Side-chain variants of a nanobody designed against Cmr5

The target was the CRISPR type III-B/RAMP module-associated protein Cmr5, with the sequence: MENLDMKCAQLGARIGSKVEEKILTDALGVLQEQGVYAFFLYLEANKKHDGKFISNQCLKFMGSTPEHNSLITSNDEENKPFPRILALSEDLDNLLFARDLLLQALVYGRYHAKINSKKEPQ

The starting binder was a nanobody (VHH), with the sequence: EVQLVESGGGLVQPGGSLTLSCAASGFTFSTHLMAWYRQAPGKKRELVAFITINGKPYYMDSVKGRFTISRDNAKNSVYLQMNSLRAEDTAVYYCAAVSVRTQRLSWGQGTLVTVSS

A model of the two together, with the target as the first chain:
């Protein structure tokens, strides 16, 4: 079985190395309280560099995870989350699984963003 | 049966204002995120603004500072106050509802806003 915790940590590291802790804290709050669709709406509303980056990373992750039975299709519409989130929502168990993986990744990402913001240059 | 009925569209001059309303029925309004989308002729439907179940509003950059979204759970209604309207705001505006639990999206029929001198 693939290591999903490691994949979430890797996604978190990629996101947290590029974005501020505050946007991740706000995005995490939306995901927890309002769900996956609202999370992608929030990212679209913050679609300058940070929101678009986070959205693309999450879509790529969902399109390749789990291996051989990914949460969404891995097609060339990676910047169009909403039709694929609608398809995912047809199975509530898969929707909640996707939510949990994204939450775990965002927790890792927030931690990485916090560390990077306090890092002394070497 | 989920129903979303938009109203308040019309013809307005550049710099003018309009208020759109969306009356909802057939679901528990307070457990749904509400959003406004728009579709200009020949273009794809795009998000304009949304408001969470807790009343937190979010706006696309193209409308931030000019549009205000609000909700009234007692009236099962969501509103879009549009100020400083521009020609590029011309579109059919759609109300949308997203169930927090199921993440399913429901659409209204749309109301036309035309910004023209």
């Amino acid at each position: 079985m693939e290591n999903l915790d490691m994949k979430c940590a890797q996604l978190g590291a990629r996101i947290g190395s590029k974005v501020e802790e505050k946007i991740l804290t706000d995005a995490l709050g939306v995901l927890q309280e309002q769900g996956v669709y609202a999370f992608f709406l929030y990212l679209e509303a913050n679609k300058k560099h940070d929101g678009k980056f986070i959205s693309n990373q999450c879509l790529k992750f969902m399109g390749s995870t789990p291996e051989h039975n990914s949460l969404i299709t891995s097609n060339d519409e990676e910047n169009k989350p909403f039709p694929r989130i609608l398809a995912l929502s047809e199975d509530l168990d898969n929707l909640l699984f996707a939510r949990d993986l994204l939450l775990q990744a965002l927790v890792y990402g927030r931690y990485h963003a916090k560390i990077n913001s306090k890092k002394e240059p070497q | 049966e989920v129903q979303l009925v938009e109203s308040g569209g019309g013809l307005v001059q550049p710099g003018g204002s309009l208020t759109l309303s969306c009356a909802a029925s057939g679901f528990t309004f307070s457990t749904h995120l509400m959003a406004w989308y728009r579709q200009a002729p020949g273009k794809k439907r795009e998000l304009v603004a949304f408001i969470t179940i807790n009343g937190k509003p979010y706006y696309m950059d193209s409308v931030k500072g000019r549009f205000t979204i609000s909700r009234d759970n007692a009236k099962n209604s969501v509103y879009l106050q549009m100020n400083s309207l521009r020609a590029e705001d011309t579109a059919v505006y759609y109300c949308a509802a997203v169930s927090v639990r199921t993440q399913r999206l429901s659409w209204g029929q749309g109301t036309l806003v035309t910004v023209s001198s």

The site was largely helical. A hydrophobic patch formed by target A38, L41 and Y42 was covered by binder L33 in CDR1 and F50 in CDR2. Beside it, the polar target residues E33 and Q34 met binder positions 52 to 54. CDR3 lay across target Y37, L86 and L95, with binder Q103 hydrogen-bonding to the target backbone.

All structures and binding effects described here were predicted by computation, and none was measured. Residues are numbered sequentially along each chain, without an antibody numbering scheme. Every swap was made in the incumbent, the best binder design up to that point.

1. The first trial combined L33->I/F50->V. Binder L33 had rested against target A38 and L41, and binder F50 against target L41 and Y42. The predicted outcome was a large loss of binding, and the starting design remained the incumbent. The variant could not be placed reliably on the target. Two β-branched side chains may have covered the hydrophobic patch poorly, although their effects could not be separated.

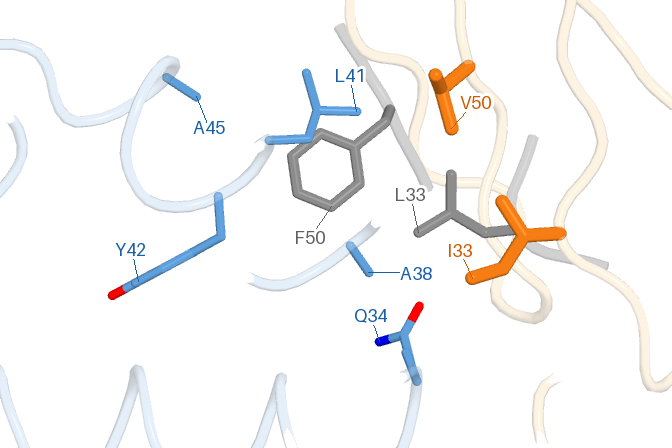
The L33->I/F50->V swaps near target A38, L41 and Y42, with old side chains in gray, new ones in orange and target residues in blue. In every panel, a dashed line is a polar contact in that particular model; only those that persist from model to model count as bonds in the text.

2. In F50->V/I53->N, the ring lying on target L41 and Y42 was replaced together with a CDR2 isoleucine that touched target Q34 and made a backbone hydrogen bond to it. The modelled grip of this variant loosened sharply, and it was set aside. No dependable bound structure emerged. Loss of the ring, shared with the first trial, was a plausible but unisolated cause.

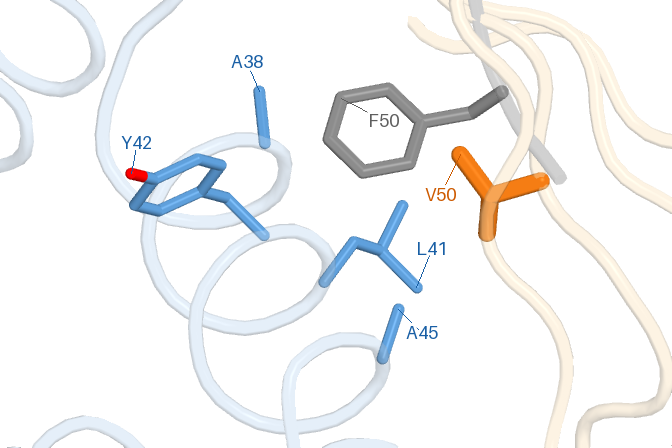
The F50->V swap beside target A38, L41, Y42 and A45.

3. The pair T52->H/R104->N altered a CDR2 threonine that leaned on target Q34 and a CDR3 arginine that only grazed target S89 and E90. With these swaps in place, the binder was predicted to fall far short of the incumbent. Its position on the target was uncertain. Histidine may have been too bulky beside target Q34, though removing the arginine could also have mattered.

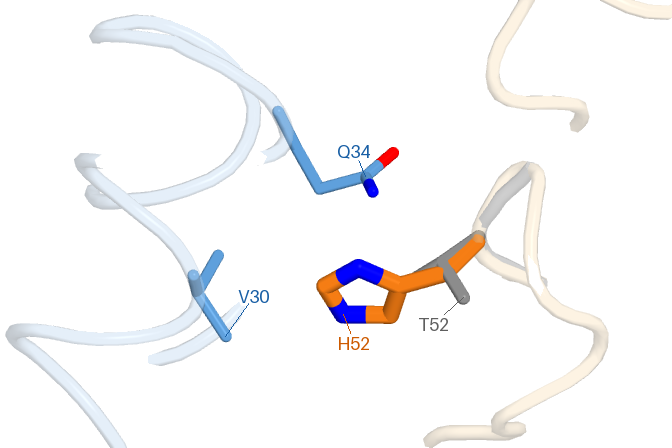
The T52->H swap, laid onto the incumbent's pose, with target V30 and Q34.

4. F50->W/R104->S enlarged the ring facing target L41 and Y42 and shortened the side chain that brushed target S89 and E90. Computed binding was severely impaired, and neither swap was kept. The new contacts could not be assigned with confidence. The indole possibly exceeded the space available to a phenyl ring, but this trial alone could not establish that.

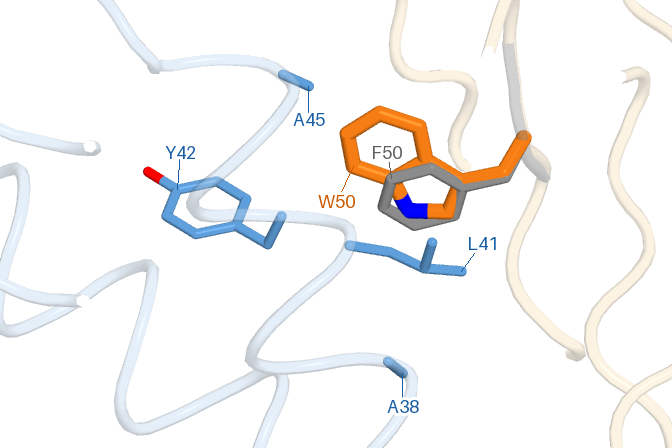
The F50->W swap, superimposed on the incumbent's pose, with target A38, L41 and Y42.

5. T52->I/N54->D changed two CDR2 residues, the first touching target Q34 and the second hydrogen-bonded to target E33. When modelled, the pair appeared to impair binding, so the incumbent stood. No trustworthy pose was obtained. Aspartate lacks the donor group of asparagine and might have repelled target E33, while isoleucine might have crowded target Q34.

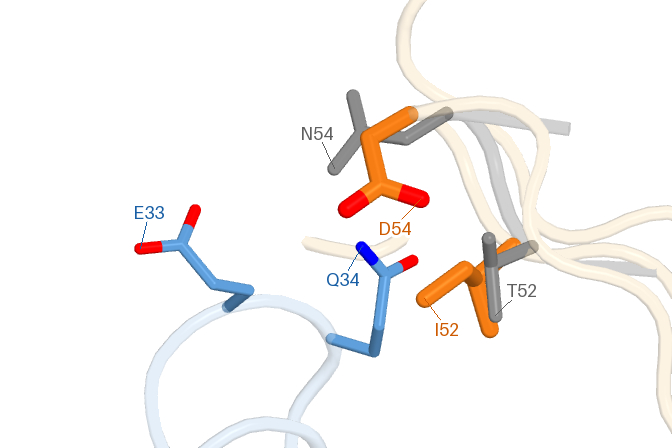
The T52->I/N54->D swaps beside target E33 and Q34.

6. F50->T/V98->I replaced the phenylalanine over target L41 and Y42 and a CDR3 valine in contact with target Y37. This form of the binder was predicted to grip far less tightly and was dropped. Its binding mode was unresolved. A small, polar threonine seemed a poor cover for the hydrophobic patch, although the added bulk at binder position 98 may have contributed.

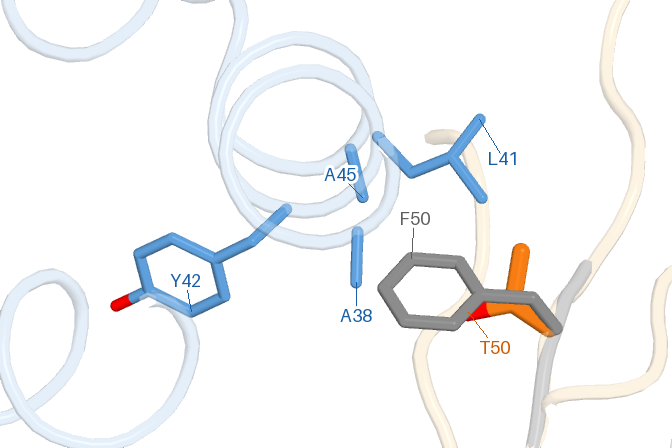
The F50->T swap, overlaid on the incumbent's pose, with target A38, L41 and Y42.

7. S99->D placed a negative charge at a CDR3 position that had no persistent contact with the target. The computed outcome was no real change in binding, and the serine was retained. The aspartate likewise found no steady partner, which suggested that this position lay outside the working interface.

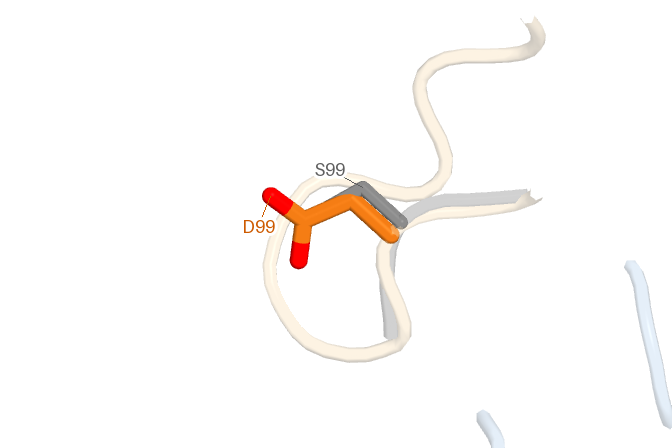
The S99->D swap, with no target residue near enough to be drawn.

8. I53->T exchanged the CDR2 isoleucine that lay against target Q34 and formed a backbone hydrogen bond with it. The predicted grip tightened greatly, and the variant became the incumbent. Threonine kept the backbone bond and replaced the nonpolar contact with a second hydrogen bond to target Q34, while binder L33 lost its contact with target L41. The gain probably arose because a hydroxyl complemented the glutamine amide better than a hydrocarbon did.

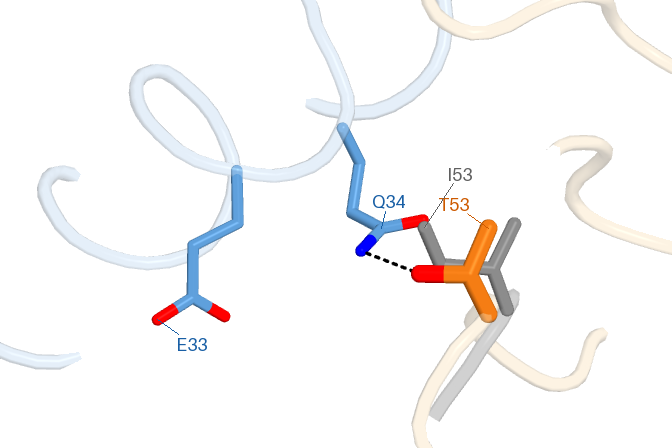
The I53->T swap next to target E33 and Q34.

9. T102->Y/L105->P altered CDR3, where the threonine had only skimmed target S89 and L95 and the leucine had touched target L86. With both in place, the binder was predicted to outbind the incumbent, and they were carried forward alongside binder T53. The tyrosine reached target L92, and the proline met both Y37 and L86 of the target. Binder L33 also regained target L41, and binder R104 settled against target S89. Wider hydrophobic coverage and a stiffer loop may both have helped, but neither swap could be credited alone.

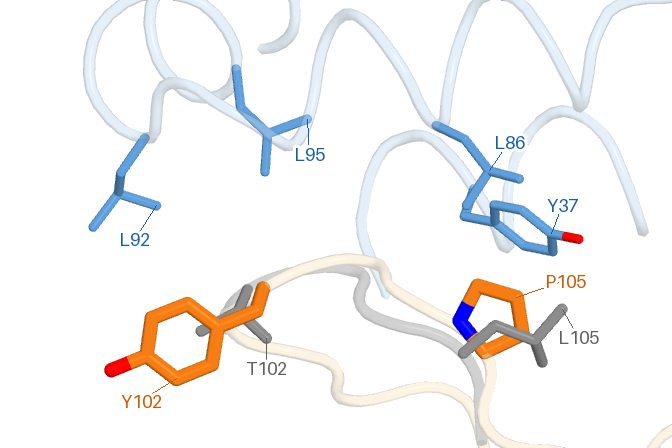
The T102->Y/L105->P swaps among target Y37, L86, L92 and L95.

10. F50->Y/Y58->M changed two CDR2 aromatics, the first lying on target L41 and Y42 and the second on target Y42. Modelled binding was strongly impaired, and the incumbent was unchanged. Binder Y50 nevertheless kept both partners and M58 touched target Y42 and A45, although binder L33 slipped off target L41. These contacts did not readily explain so large a loss. A partly buried hydroxyl at position 50 or the missing ring at position 58 could have been responsible.

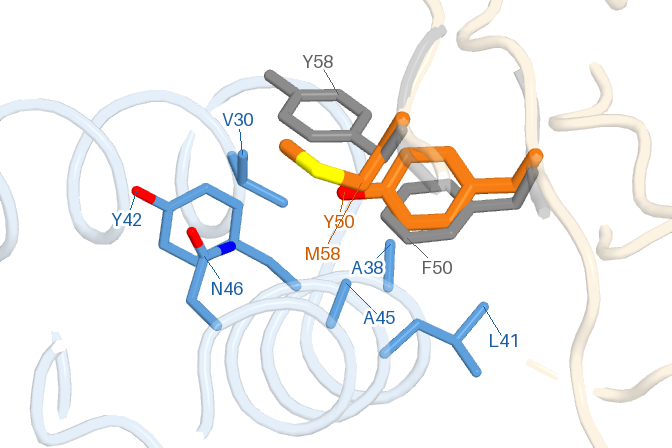
The F50->Y/Y58->M swaps with target L41, Y42, A45 and their neighbours.

11. L33->R substituted arginine for the CDR1 leucine seated on target A38 and L41. In the model, this single swap appeared to weaken binding greatly, and it was not retained. No reliable complex was obtained. A long, charged side chain probably could not be accommodated against these nonpolar residues.

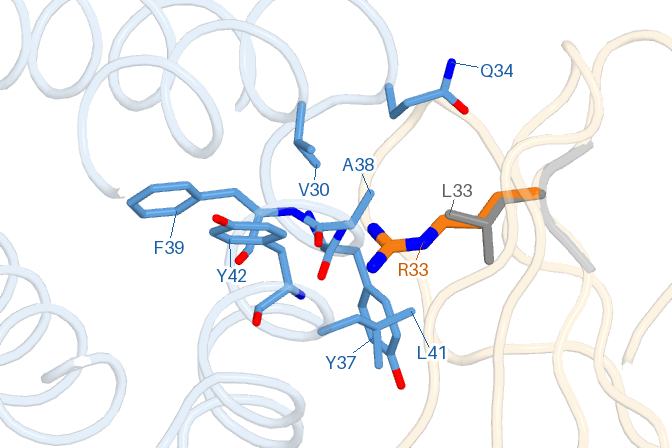
The L33->R swap, laid onto the incumbent's pose, amid target Q34, Y37, A38, L41 and Y42.

12. L33->N put an amide of roughly leucine's size at the same contact with target A38 and L41. This form was predicted to grip the target much less tightly, so leucine stayed. Its placement was again uncertain. Because size had changed little, the result suggested that the position depended on hydrophobic character.

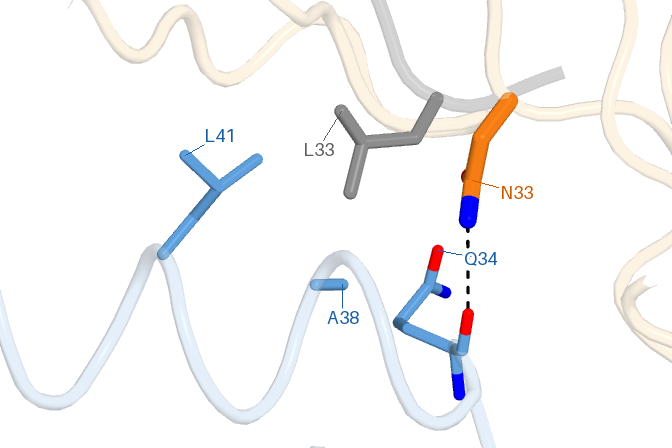
The L33->N swap near target Q34, A38 and L41.

13. T53->I/V98->I replaced the threonine that hydrogen-bonded twice to target Q34 and the valine adjoining target Y37. The predicted outcome was a loss of binding, and the incumbent held. Binder I53 kept the backbone bond but traded the second for a nonpolar contact, while binder I98 still touched target Y37. Given trial 8, the missing hydroxyl was the likely cause, and the separate effect of V98->I remained unknown.

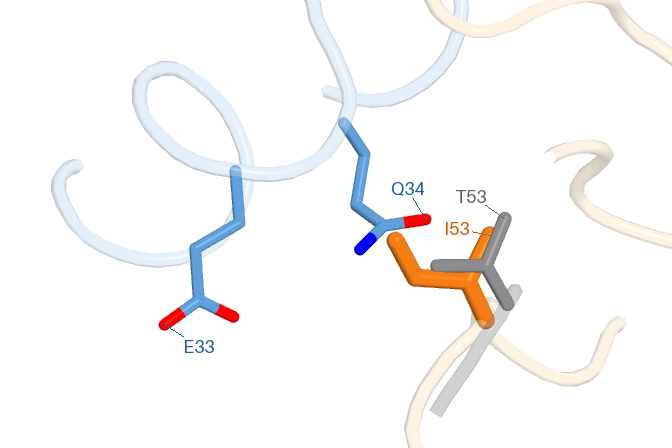
The T53->I swap beside target E33 and Q34.

14. V100->S changed a CDR3 valine that pressed against target Q34. The computed grip loosened markedly, and valine was kept. The serine made no lasting contact with the target, presumably because it was too small to fill the same space. A hydroxyl was therefore not favored at every position around target Q34.

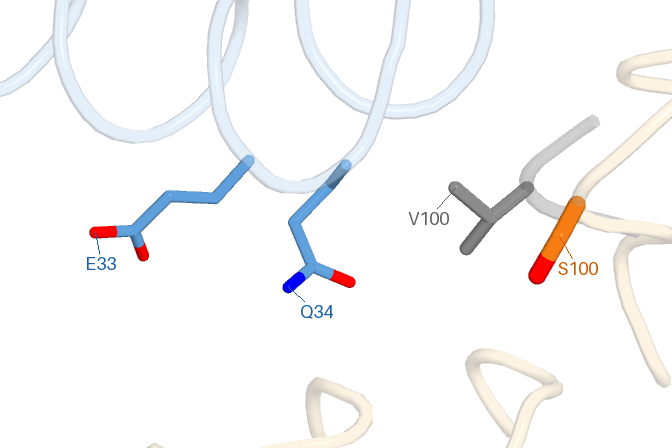
The V100->S swap near target E33 and Q34.

15. F50->W, now made alone, enlarged the ring resting on target L41 and Y42. With tryptophan in place, the binder was predicted to underperform the incumbent by a wide margin, and the swap was discarded. No convincing bound arrangement was found. Together with the earlier, paired swaps at this position, the result suggested a space closely matched to phenylalanine.

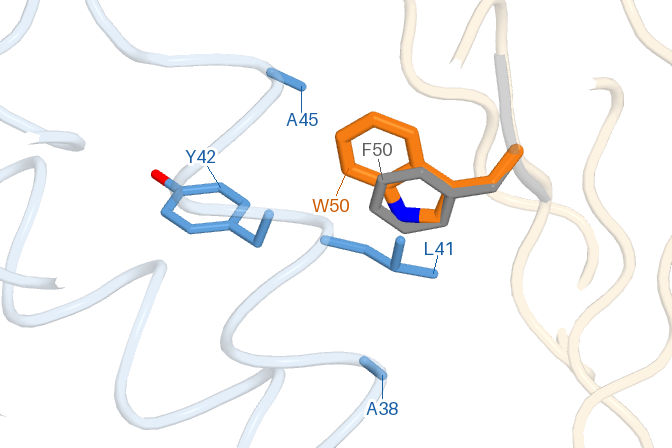
The F50->W swap, overlaid on the incumbent's pose, with target A38, L41, Y42 and A45.

16. T53->Y introduced an aromatic ring where threonine had made its two hydrogen bonds to target Q34. Predicted binding was impaired, and threonine remained. Like isoleucine, the tyrosine lay against that glutamine and preserved only the backbone bond. Its hydroxyl probably sat too far from the main chain to stand in for that of threonine.

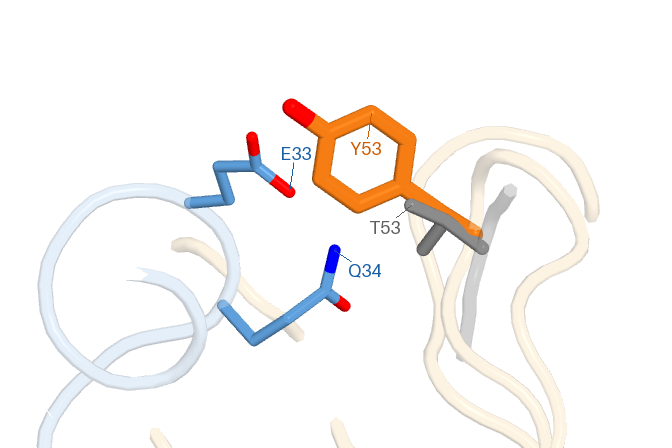
The T53->Y swap alongside target E33 and Q34.

17. L33->Y/R104->E enlarged the leucine on target A38 and L41 and reversed the charge of the residue touching target S89. As modelled, the pair appeared to impair binding severely and was not adopted. The variant's contacts could not be determined. Crowding by the tyrosine would have been consistent with the sensitivity of position 33, but the glutamate might also have been repelled by nearby target E90.

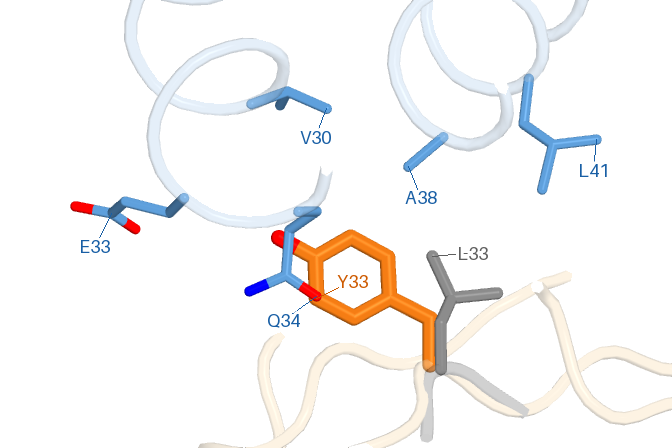
The L33->Y swap, superimposed on the incumbent's pose, with target Q34, A38 and L41.

The best design overall was that of trial 9, which carried I53->T/T102->Y/L105->P. Its interface was modelled with confidence, and it was predicted to bind far better than the starting design.

Its sequence was: EVQLVESGGGLVQPGGSLTLSCAASGFTFSTHLMAWYRQAPGKKRELVAFITTNGKPYYMDSVKGRFTISRDNAKNSVYLQMNSLRAEDTAVYYCAAVSVRYQRPSWGQGTLVTVSS

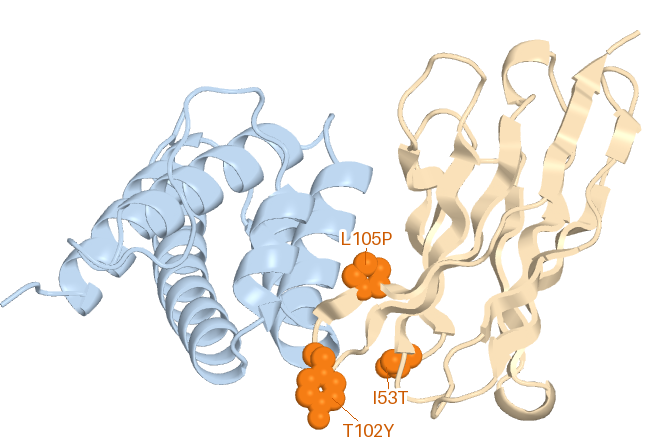
The whole final complex, with the target in pale blue, the binder in pale orange and the side chains that differ from the start as orange spheres.

Taken together, the predictions favored a binder that covered target A38, L41 and Y42 with closely fitting hydrophobic side chains, namely leucine at position 33 and phenylalanine at 50. Around target Q34 they favored a short hydrogen-bonding threonine at binder position 53 and a nonpolar valine at 100. In CDR3, binder Y102 and P105 were preferred as a pair, spanning target Y37, L86 and L92. Binder Q103 bonded to the backbone of target Q34, V36 and Y37, and the binder's framework residues L47, M60 and D61 added contacts, but none of these four was varied.

The clearest changes to avoid, each predicted to weaken binding on its own, were a charged or polar residue at binder position 33, tryptophan at 50, a bulky residue at 53 and serine at 100. Swaps at 52, 54, 58, 98 and 104 were seen only in unfavorable pairs, so the case for preserving those residues was less certain. Above all, the models favored a snug nonpolar fit on the target's hydrophobic patch, with a small polar group placed to bond with the glutamine at its edge.